Designing a minibinder against very short patch repair endonuclease

A proline sits at the start of a helix on the bacterial very short patch repair endonuclease, offering a binder its small, rigid ring. Around it lie nonpolar side chains, backbone oxygens and several arginines.

The target sequence: MSRVRSADTVPEIAFRRALWAIGLRYRVRARLPGTPDLAFPKLRLTIFVDGCFWHACPRHYGEPKSNVGFWRTKIAANRERDRRVNRELRKLGWRVVRIWEHELRENLPGAVARIRQLLTRAAAT

The starting binder, 87 residues long: EEEEEEEEDEEEEDEEMRKQLVMYAKQMKKMAKQLPDSDKKKKKEFDELLKEFETAMKNNDDIETLIKKFGKALRVLLEMIEEAESQ

The predicted pose of the binder on its target:
Amino acid sequence: MSRVRSADTVPEIAFRRALWAIGLRYRVRARLPGTPDLAFPKLRLTIFVDGCFWHACPRHYGEPKSNVGFWRTKIAANRERDRRVNRELRKLGWRVVRIWEHELRENLPGAVARIRQLLTRAAAT
Amino acid sequence: EEEEEEEEDEEEEDEEMRKQLVMYAKQMKKMAKQLPDSDKKKKKEFDELLKEFETAMKNNDDIETLIKKFGKALRVLLEMIEEAESQ
Repeated sequence: MSRVRSADTVPEIAFRRALWAIGLRYRVRARLPGTPDLAFPKLRLTIFVDGCFWHACPRHYGEPKSNVGFWRTKIAANRERDRRVNRELRKLGWRVVRIWEHELRENLPGAVARIRQLLTRAAAT
Repeated sequence: EEEEEEEEDEEEEDEEMRKQLVMYAKQMKKMAKQLPDSDKKKKKEFDELLKEFETAMKNNDDIETLIKKFGKALRVLLEMIEEAESQ
């Protein structure tokens, strides 16, 4: 039925709300390669929030106990797709930031500070 | 049918958001303690705003109110961080 819940996790929602609350104005669902979770068009910055399992987060990914080769192949394909998307966005003049979902759970204020700093630097150029 | 499923999903998301906001308040306090105390006015403002947020949590205020108060405290914390980094 509805699949929006699996795409937008609570930490991702909190991250968006925190950015908005401190005055940063992003767009969601911008028509760009890879469909970034957030975009700042005037500063050409894209943000992806990567789930720890699907993107093989080094800290939180537990290797499955069965079909190890199958899962390693799937995760490698996801990583290669991420690299291609990053290259394509950069060729179009966009900056790409990838943030792990666990980073949002563990240090939301730090993640927001990082984005604010990147946007400040981009505006100075 | 679809409204019932969405209502259950929204209730679960609200409950998870409240848990996350509790953790985020702890994160903000920890970061503030680690900063040099170079601006007493901002530190007092942050403490007051965080207390307002914590009171709203204790009173079970709605999610929009909680997020708004959280954002006010966060904005001041970020200003404190920037000041500390610039010396």

The binder meets this site with helices 1 and 3. Each mutant applies one or more swaps to the running best and is compared with it. Every structure, and every gain, loss or tie in binding, is a computed estimate rather than a measurement.

Mutant 1. Problem: Binder Leu74, in helix 3, rests against target Ile22, Pro109 and Val112, while Glu2 has no lasting contact. Does E2A/L74T improve the fit? Solution: No, predicted binding worsens greatly. No reliable pose emerges. The likelier cause is the short, polar threonine facing a nonpolar patch, though the swaps come together.

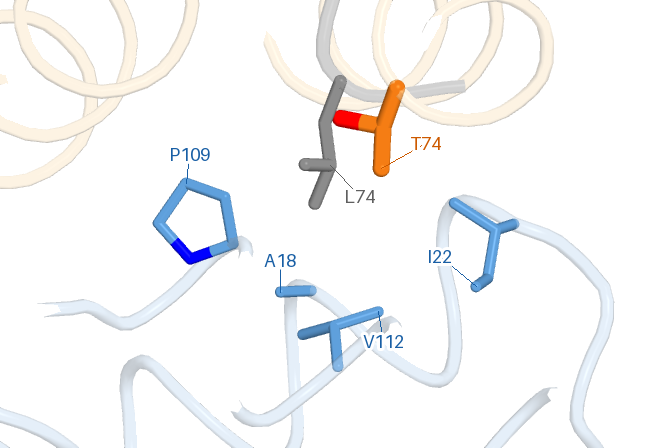
L74T beside target Ala18, Ile22, Pro109 and Val112, with the old side chain gray, the new one orange and target residues blue. The close-ups each come from a single predicted structure, whose polar contacts are dashed; only those that persist from model to model count as bonds in the text.

Mutant 2. Problem: Binder Glu2, at the start of helix 1, makes no regular contact. Rate E2R as positive, negative or null for affinity. Solution: Null, most likely. Arg2 finds no partner either, although binder Gln20 now touches target Pro11. This tolerance adds to the suspicion that Thr74 spoils mutant 1.

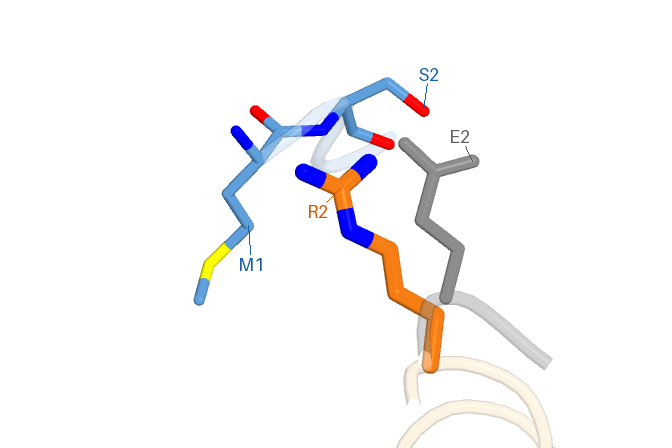
E2R near target Met1 and Ser2.

Mutant 3. Problem: Binder Glu6, in helix 1, has no steady partner on the target. Should E6L be avoided? Solution: Not necessarily; it is predicted to be neutral. Leu6 also stays clear, with no target surface to bury.

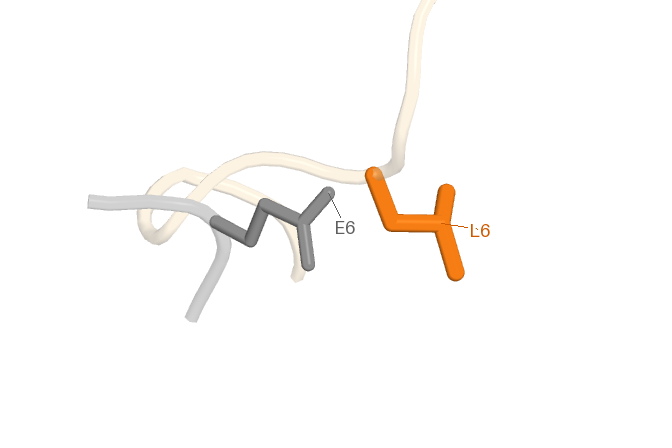
E6L, with the old binder overlaid on the new pose and no target residue near enough to draw.

Mutant 4. Problem: Binder Glu13, in helix 1, only grazes target Val10. Does E13F improve complementarity? Solution: Yes, predicted binding improves. Phe13 lies against target Val10 and Ile13, whose hydrocarbon side chains probably suit an aromatic ring better than a carboxylate. This mutant becomes the running best.

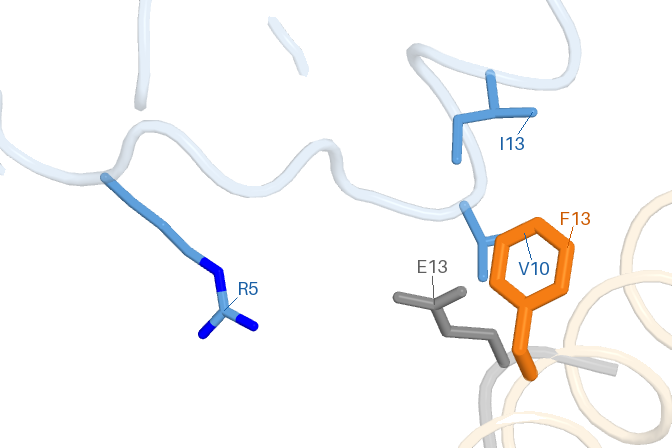
E13F with target Arg5, Val10 and Ile13.

Mutant 5. Problem: Binder Leu74 covers target Ile22, Pro109 and Val112, and binder Glu82, farther along helix 3, forms a salt bridge with target Arg116. Rate L74V/E82D for affinity. Solution: Strongly negative, most likely. The pose shifts and Val74 touches target Ala18 instead. Binder Met17 loses target Ala14, while binder Gln20 gains a hydrogen bond to the backbone of target Arg105. Asp82 keeps the salt bridge, so suspicion falls on valine, nonpolar but perhaps too short.

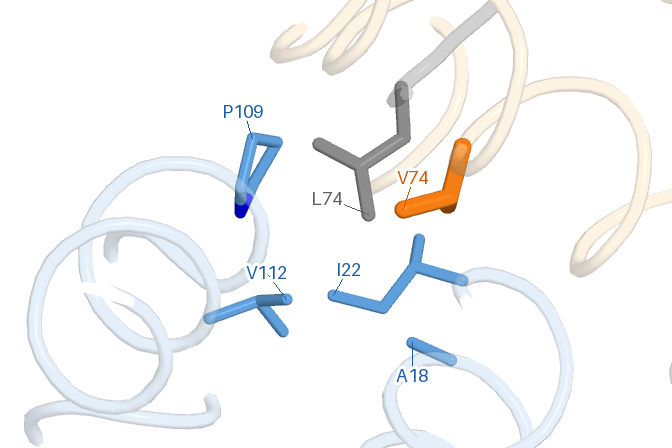
L74V with target Ala18, Ile22, Pro109 and Val112.

Mutant 6. Problem: Binder Gln20, in helix 1, leans on target Val10, and binder Glu64, in helix 3, pairs with target Arg17. Should Q20L/E64D be avoided? Solution: No, it boosts predicted binding. Leu20 reaches target Val10, Pro11 and Arg105, and Asp64 preserves the salt bridge. Broader nonpolar packing is a plausible reason, but neither swap is tested alone. Both enter the running best.

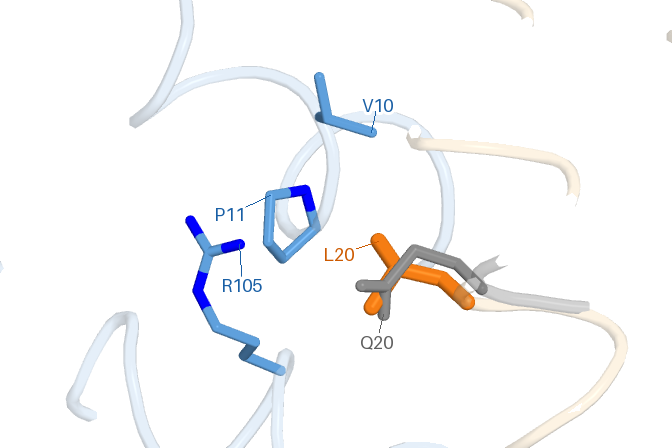
Q20L with target Val10, Pro11 and Arg105.

Mutant 7. Problem: Binder Phe13 covers target Val10 and Ile13. Binder Tyr24 touches target Ala14, Leu104, Arg105 and Leu108, hydrogen bonding to the Leu104 backbone. Binder Gln27 bonds to the backbone of target Glu106 and touches Asn107 and Pro109; binder Glu82 pairs with target Arg116. Does F13W/Y24Q/Q27V/E82W improve the fit? Solution: No, predicted binding is essentially unchanged. Trp13 adds target Arg5. Gln24 bonds to the backbone of target Arg105 and Leu108 and touches Leu108 and Pro109. Val27 keeps only Pro109, and Trp82 trades the salt bridge for target Thr120. Gains may offset losses, and the running best stands.

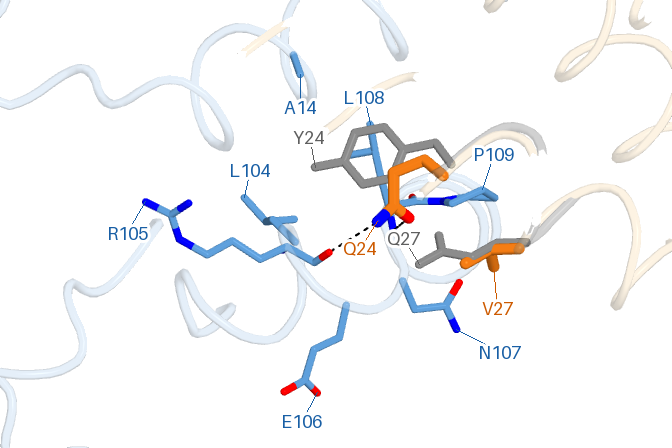
Y24Q/Q27V with target Ala14 and the stretch from Leu104 to Pro109.

Mutant 8. Problem: In helix 3, binder Ile67, Phe70 and Arg75 touch target Arg17, Leu108 and Ile22, respectively; Glu4 has no regular contact. Rate E4G/I67F/F70M/R75L for affinity. Solution: Positive, most likely. Phe67 adds target Ala14, Met70 adds target Ala18, Leu75 keeps Ile22, and Gly4 stays free. Small alanines may leave room for a ring and a flexible methionine, and leucine matches nonpolar Ile22, but the credit cannot be divided. All four swaps join the running best.

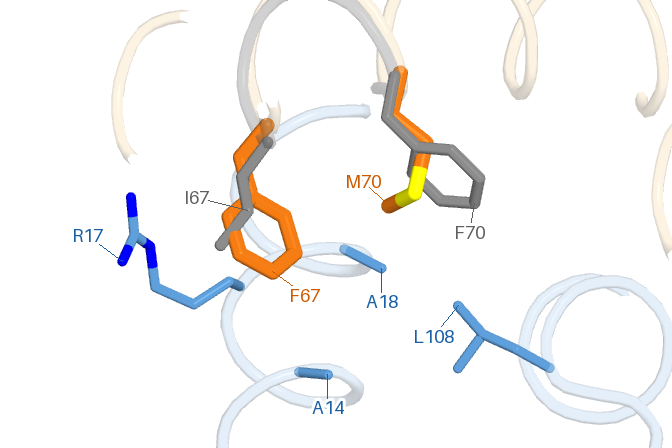
I67F/F70M with target Ala14, Arg17, Ala18 and Leu108.

Mutant 9. Problem: Binder Glu6 and the helix 2 residues Glu45, Leu49 and Leu50 have no lasting target contacts. Should E6M/E45K/L49F/L50V be avoided? Solution: Not necessarily; the prediction is neutral. The replacements also stay off the interface.

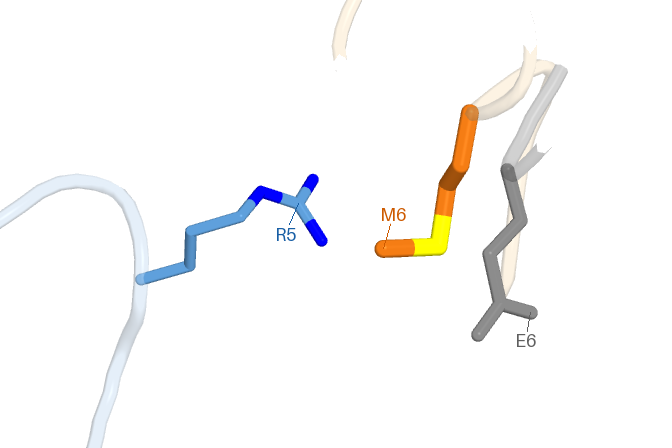
E6M near target Arg5.

Mutant 10. Problem: Binder Glu85, at the end of helix 3, hydrogen bonds to target Gln117. Does E85L improve complementarity? Solution: No, modelled binding stays about level. Leu85 only brushes Gln117. The lost bond may be worth little because water competes for polar groups at an interface's edge.

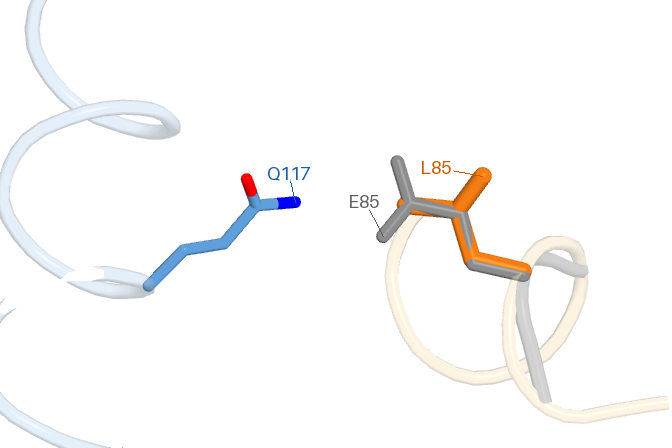
E85L with target Gln117.

Mutant 11. Problem: Along helix 1, binder Met17 touches target Val10, Ile13 and Ala14; binder Leu20 touches Val10, Pro11 and Arg105. Binder Tyr24 meets target Ala14 and Leu108 and bonds to the Leu104 backbone, while binder Met31 touches target Pro109. Rate M17K/L20R/Y24F/M31A for affinity. Solution: Very negative, most likely. The binder has no dependable pose. Positive charges now replace side chains that covered nonpolar surface, Phe24 lacks the bonding hydroxyl, and Ala31 has little reach. Any of these could contribute.

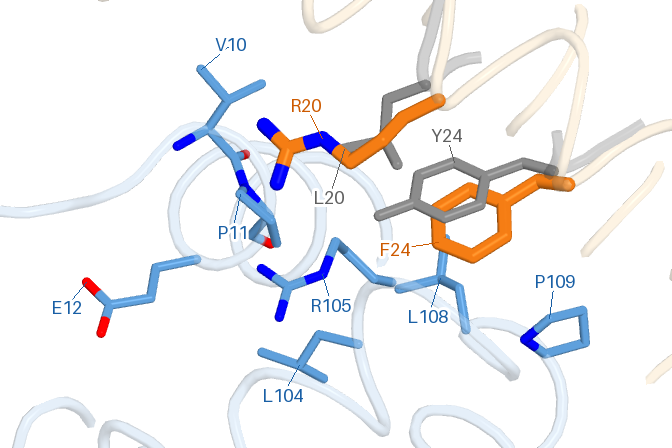
Y24F/L20R overlaid on the earlier pose, with target residues including Val10, Pro11, Leu104, Arg105 and Leu108.

Mutant 12. Problem: Binder Leu20 sits against target Val10, Pro11 and Arg105, and binder Leu74 against Ile22, Pro109 and Val112. Should L20Y/L74R be avoided? Solution: Yes, predicted binding drops sharply. The binder docks differently: Tyr20 bonds to target Glu12 and touches Arg16, while Arg74 bonds to the backbone of target Thr9, touches Val10 and pairs with Glu101. Arginine probably cannot settle in leucine's nonpolar patch, although the bulkier tyrosine may share the blame.

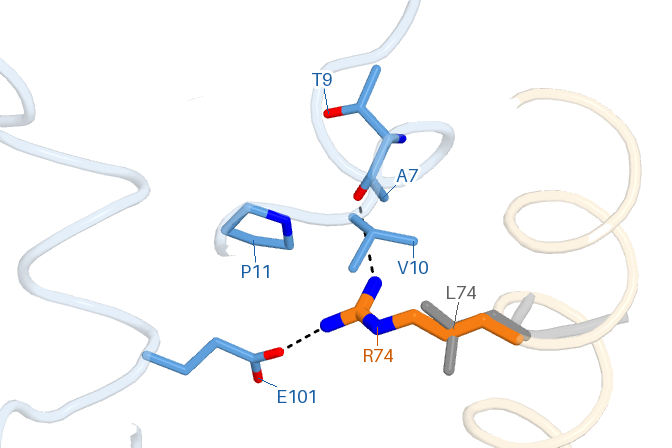
L74R, with the old binder overlaid on the new pose, near target Ala7, Thr9, Val10, Pro11 and Glu101.

Mutant 13. Problem: Binder Glu1 has no steady contact, and binder Glu16, in helix 1, touches target Val10. Does E1N/E16K improve the fit? Solution: No, computed binding hardly changes. Asn1 stays free and Lys16 keeps Val10, suggesting that this contact uses the side chain's carbon stem, whatever its charge.

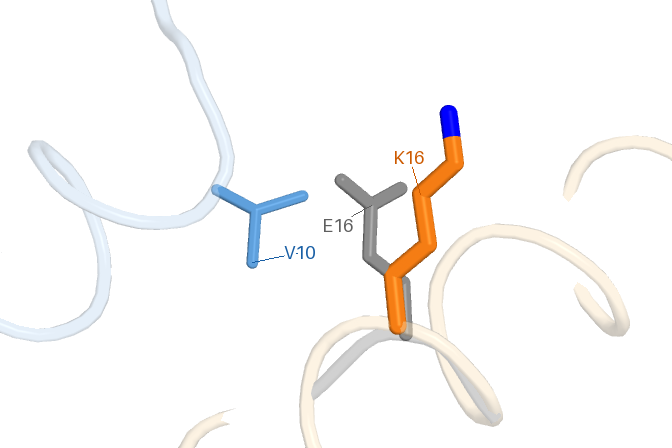
E16K with target Val10.

Mutant 14. Problem: Binder Glu82 forms a salt bridge with target Arg116. Rate E82V for affinity. Solution: Null, most likely. Val82 has no lasting contact, so the bridge appears dispensable. That fits the tie with Trp82 in mutant 7 and points further toward Val74 as the trouble in mutant 5.

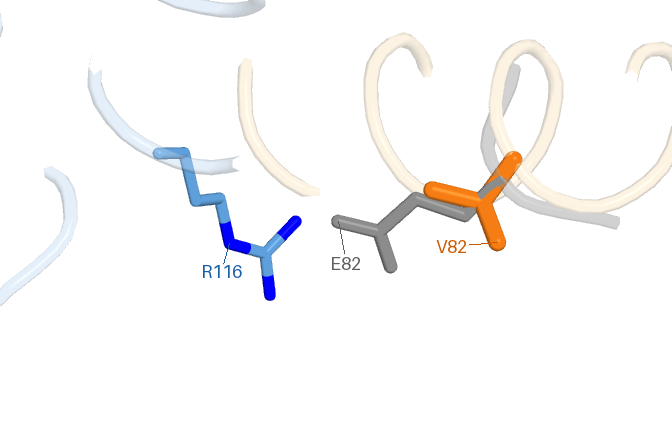
E82V with target Arg116.

Mutant 15. Problem: Binder Val22, in helix 1, has no regular contact with the target. Should V22T be avoided? Solution: Not necessarily; the expected effect is neutral. Thr22 is similar in shape and likewise stays away from the target.

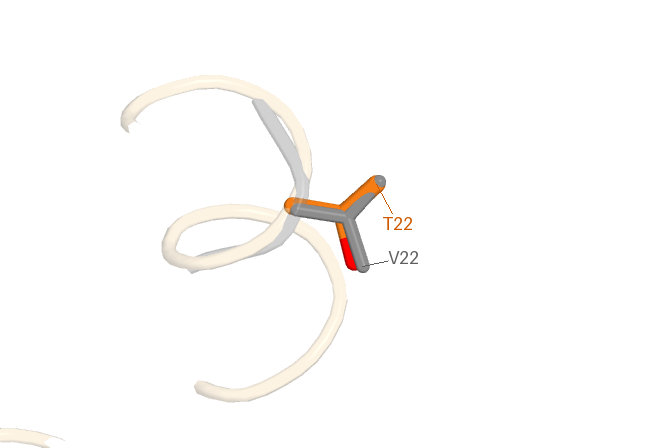
V22T, with no target residue close enough to show.

Mutant 16. Problem: In helix 1, binder Glu16 touches target Val10 and binder Met28 touches target Pro109. Does E16K/M28L improve complementarity? Solution: No, predicted binding is much the same. Both contacts persist, and leucine seems to cover the proline about as well as methionine.

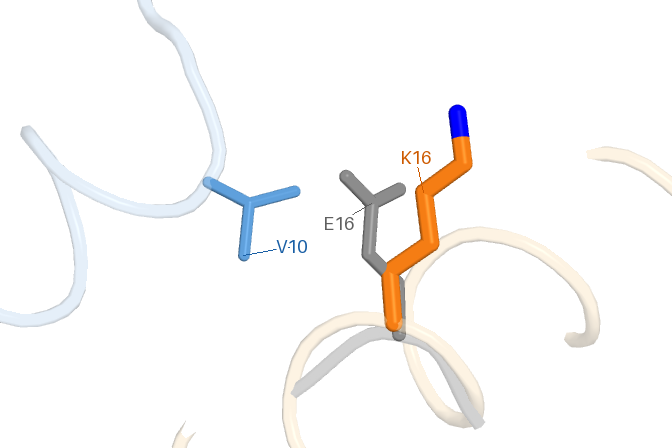
E16K beside target Val10.

Mutant 17. Problem: Binder Met31 rests on target Pro109, and binder Glu79, in helix 3, just brushes target Arg116. Rate M31T/E79Q for affinity. Solution: Null, most likely. Thr31 only grazes Pro109, and Gln79 still skims Arg116. Binder Met28 loses the proline while binder Leu77 gains it, which may compensate.

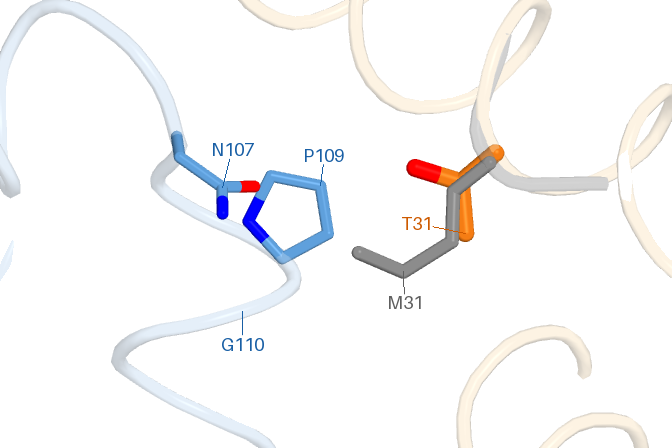
M31T with target Asn107, Pro109 and Gly110.

The overall best is mutant 8, which carries E4G/E13F/Q20L/E64D/I67F/F70M/R75L and is predicted to bind far better than the start, with a confidently modelled interface.

Its sequence: EEEGEEEEDEEEFDEEMRKLLVMYAKQMKKMAKQLPDSDKKKKKEFDELLKEFETAMKNNDDIDTLFKKMGKALLVLLEMIEEAESQ

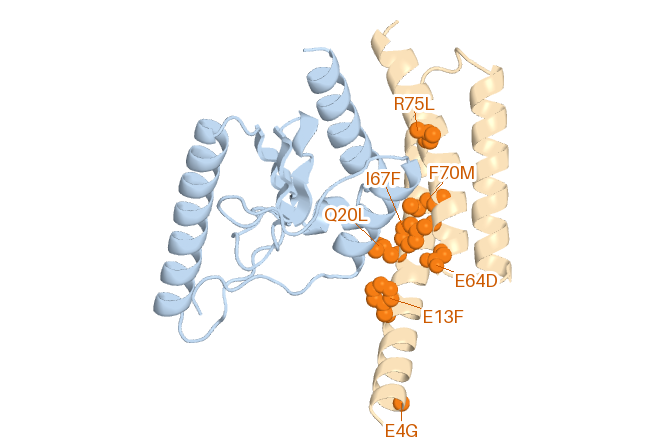
The final complex, with the target pale blue, the binder pale orange and side chains that differ from the start as orange spheres.

The predictions favor broad nonpolar coverage of this target. Keep binder Leu74 against target Ile22, Pro109 and Val112: every mutant with threonine, valine or arginine there fares far worse, though each carries another swap. Around target Val10, Pro11 and Ile13, they favor an aromatic ring at binder position 13, the clearest single gain, alongside Met17 and Leu20. Binder Phe67, Met70 and Leu75 are favored as a group over target Ala14, Ala18, Leu108 and Ile22.

Among polar contacts, the best design retains an acid at binder position 64 for target Arg17, though its removal is untested. Binder Tyr24 and Gln27 bond to the target backbone between Leu104 and Leu108, a role Gln24 may partly fill. The polar contacts of binder Glu82 and Glu85 look optional, and swaps away from the interface gain nothing on their own. Above all, the predictions advise against shortening or charging binder position 74, and against combinations that put positive charge at binder positions 17 and 20.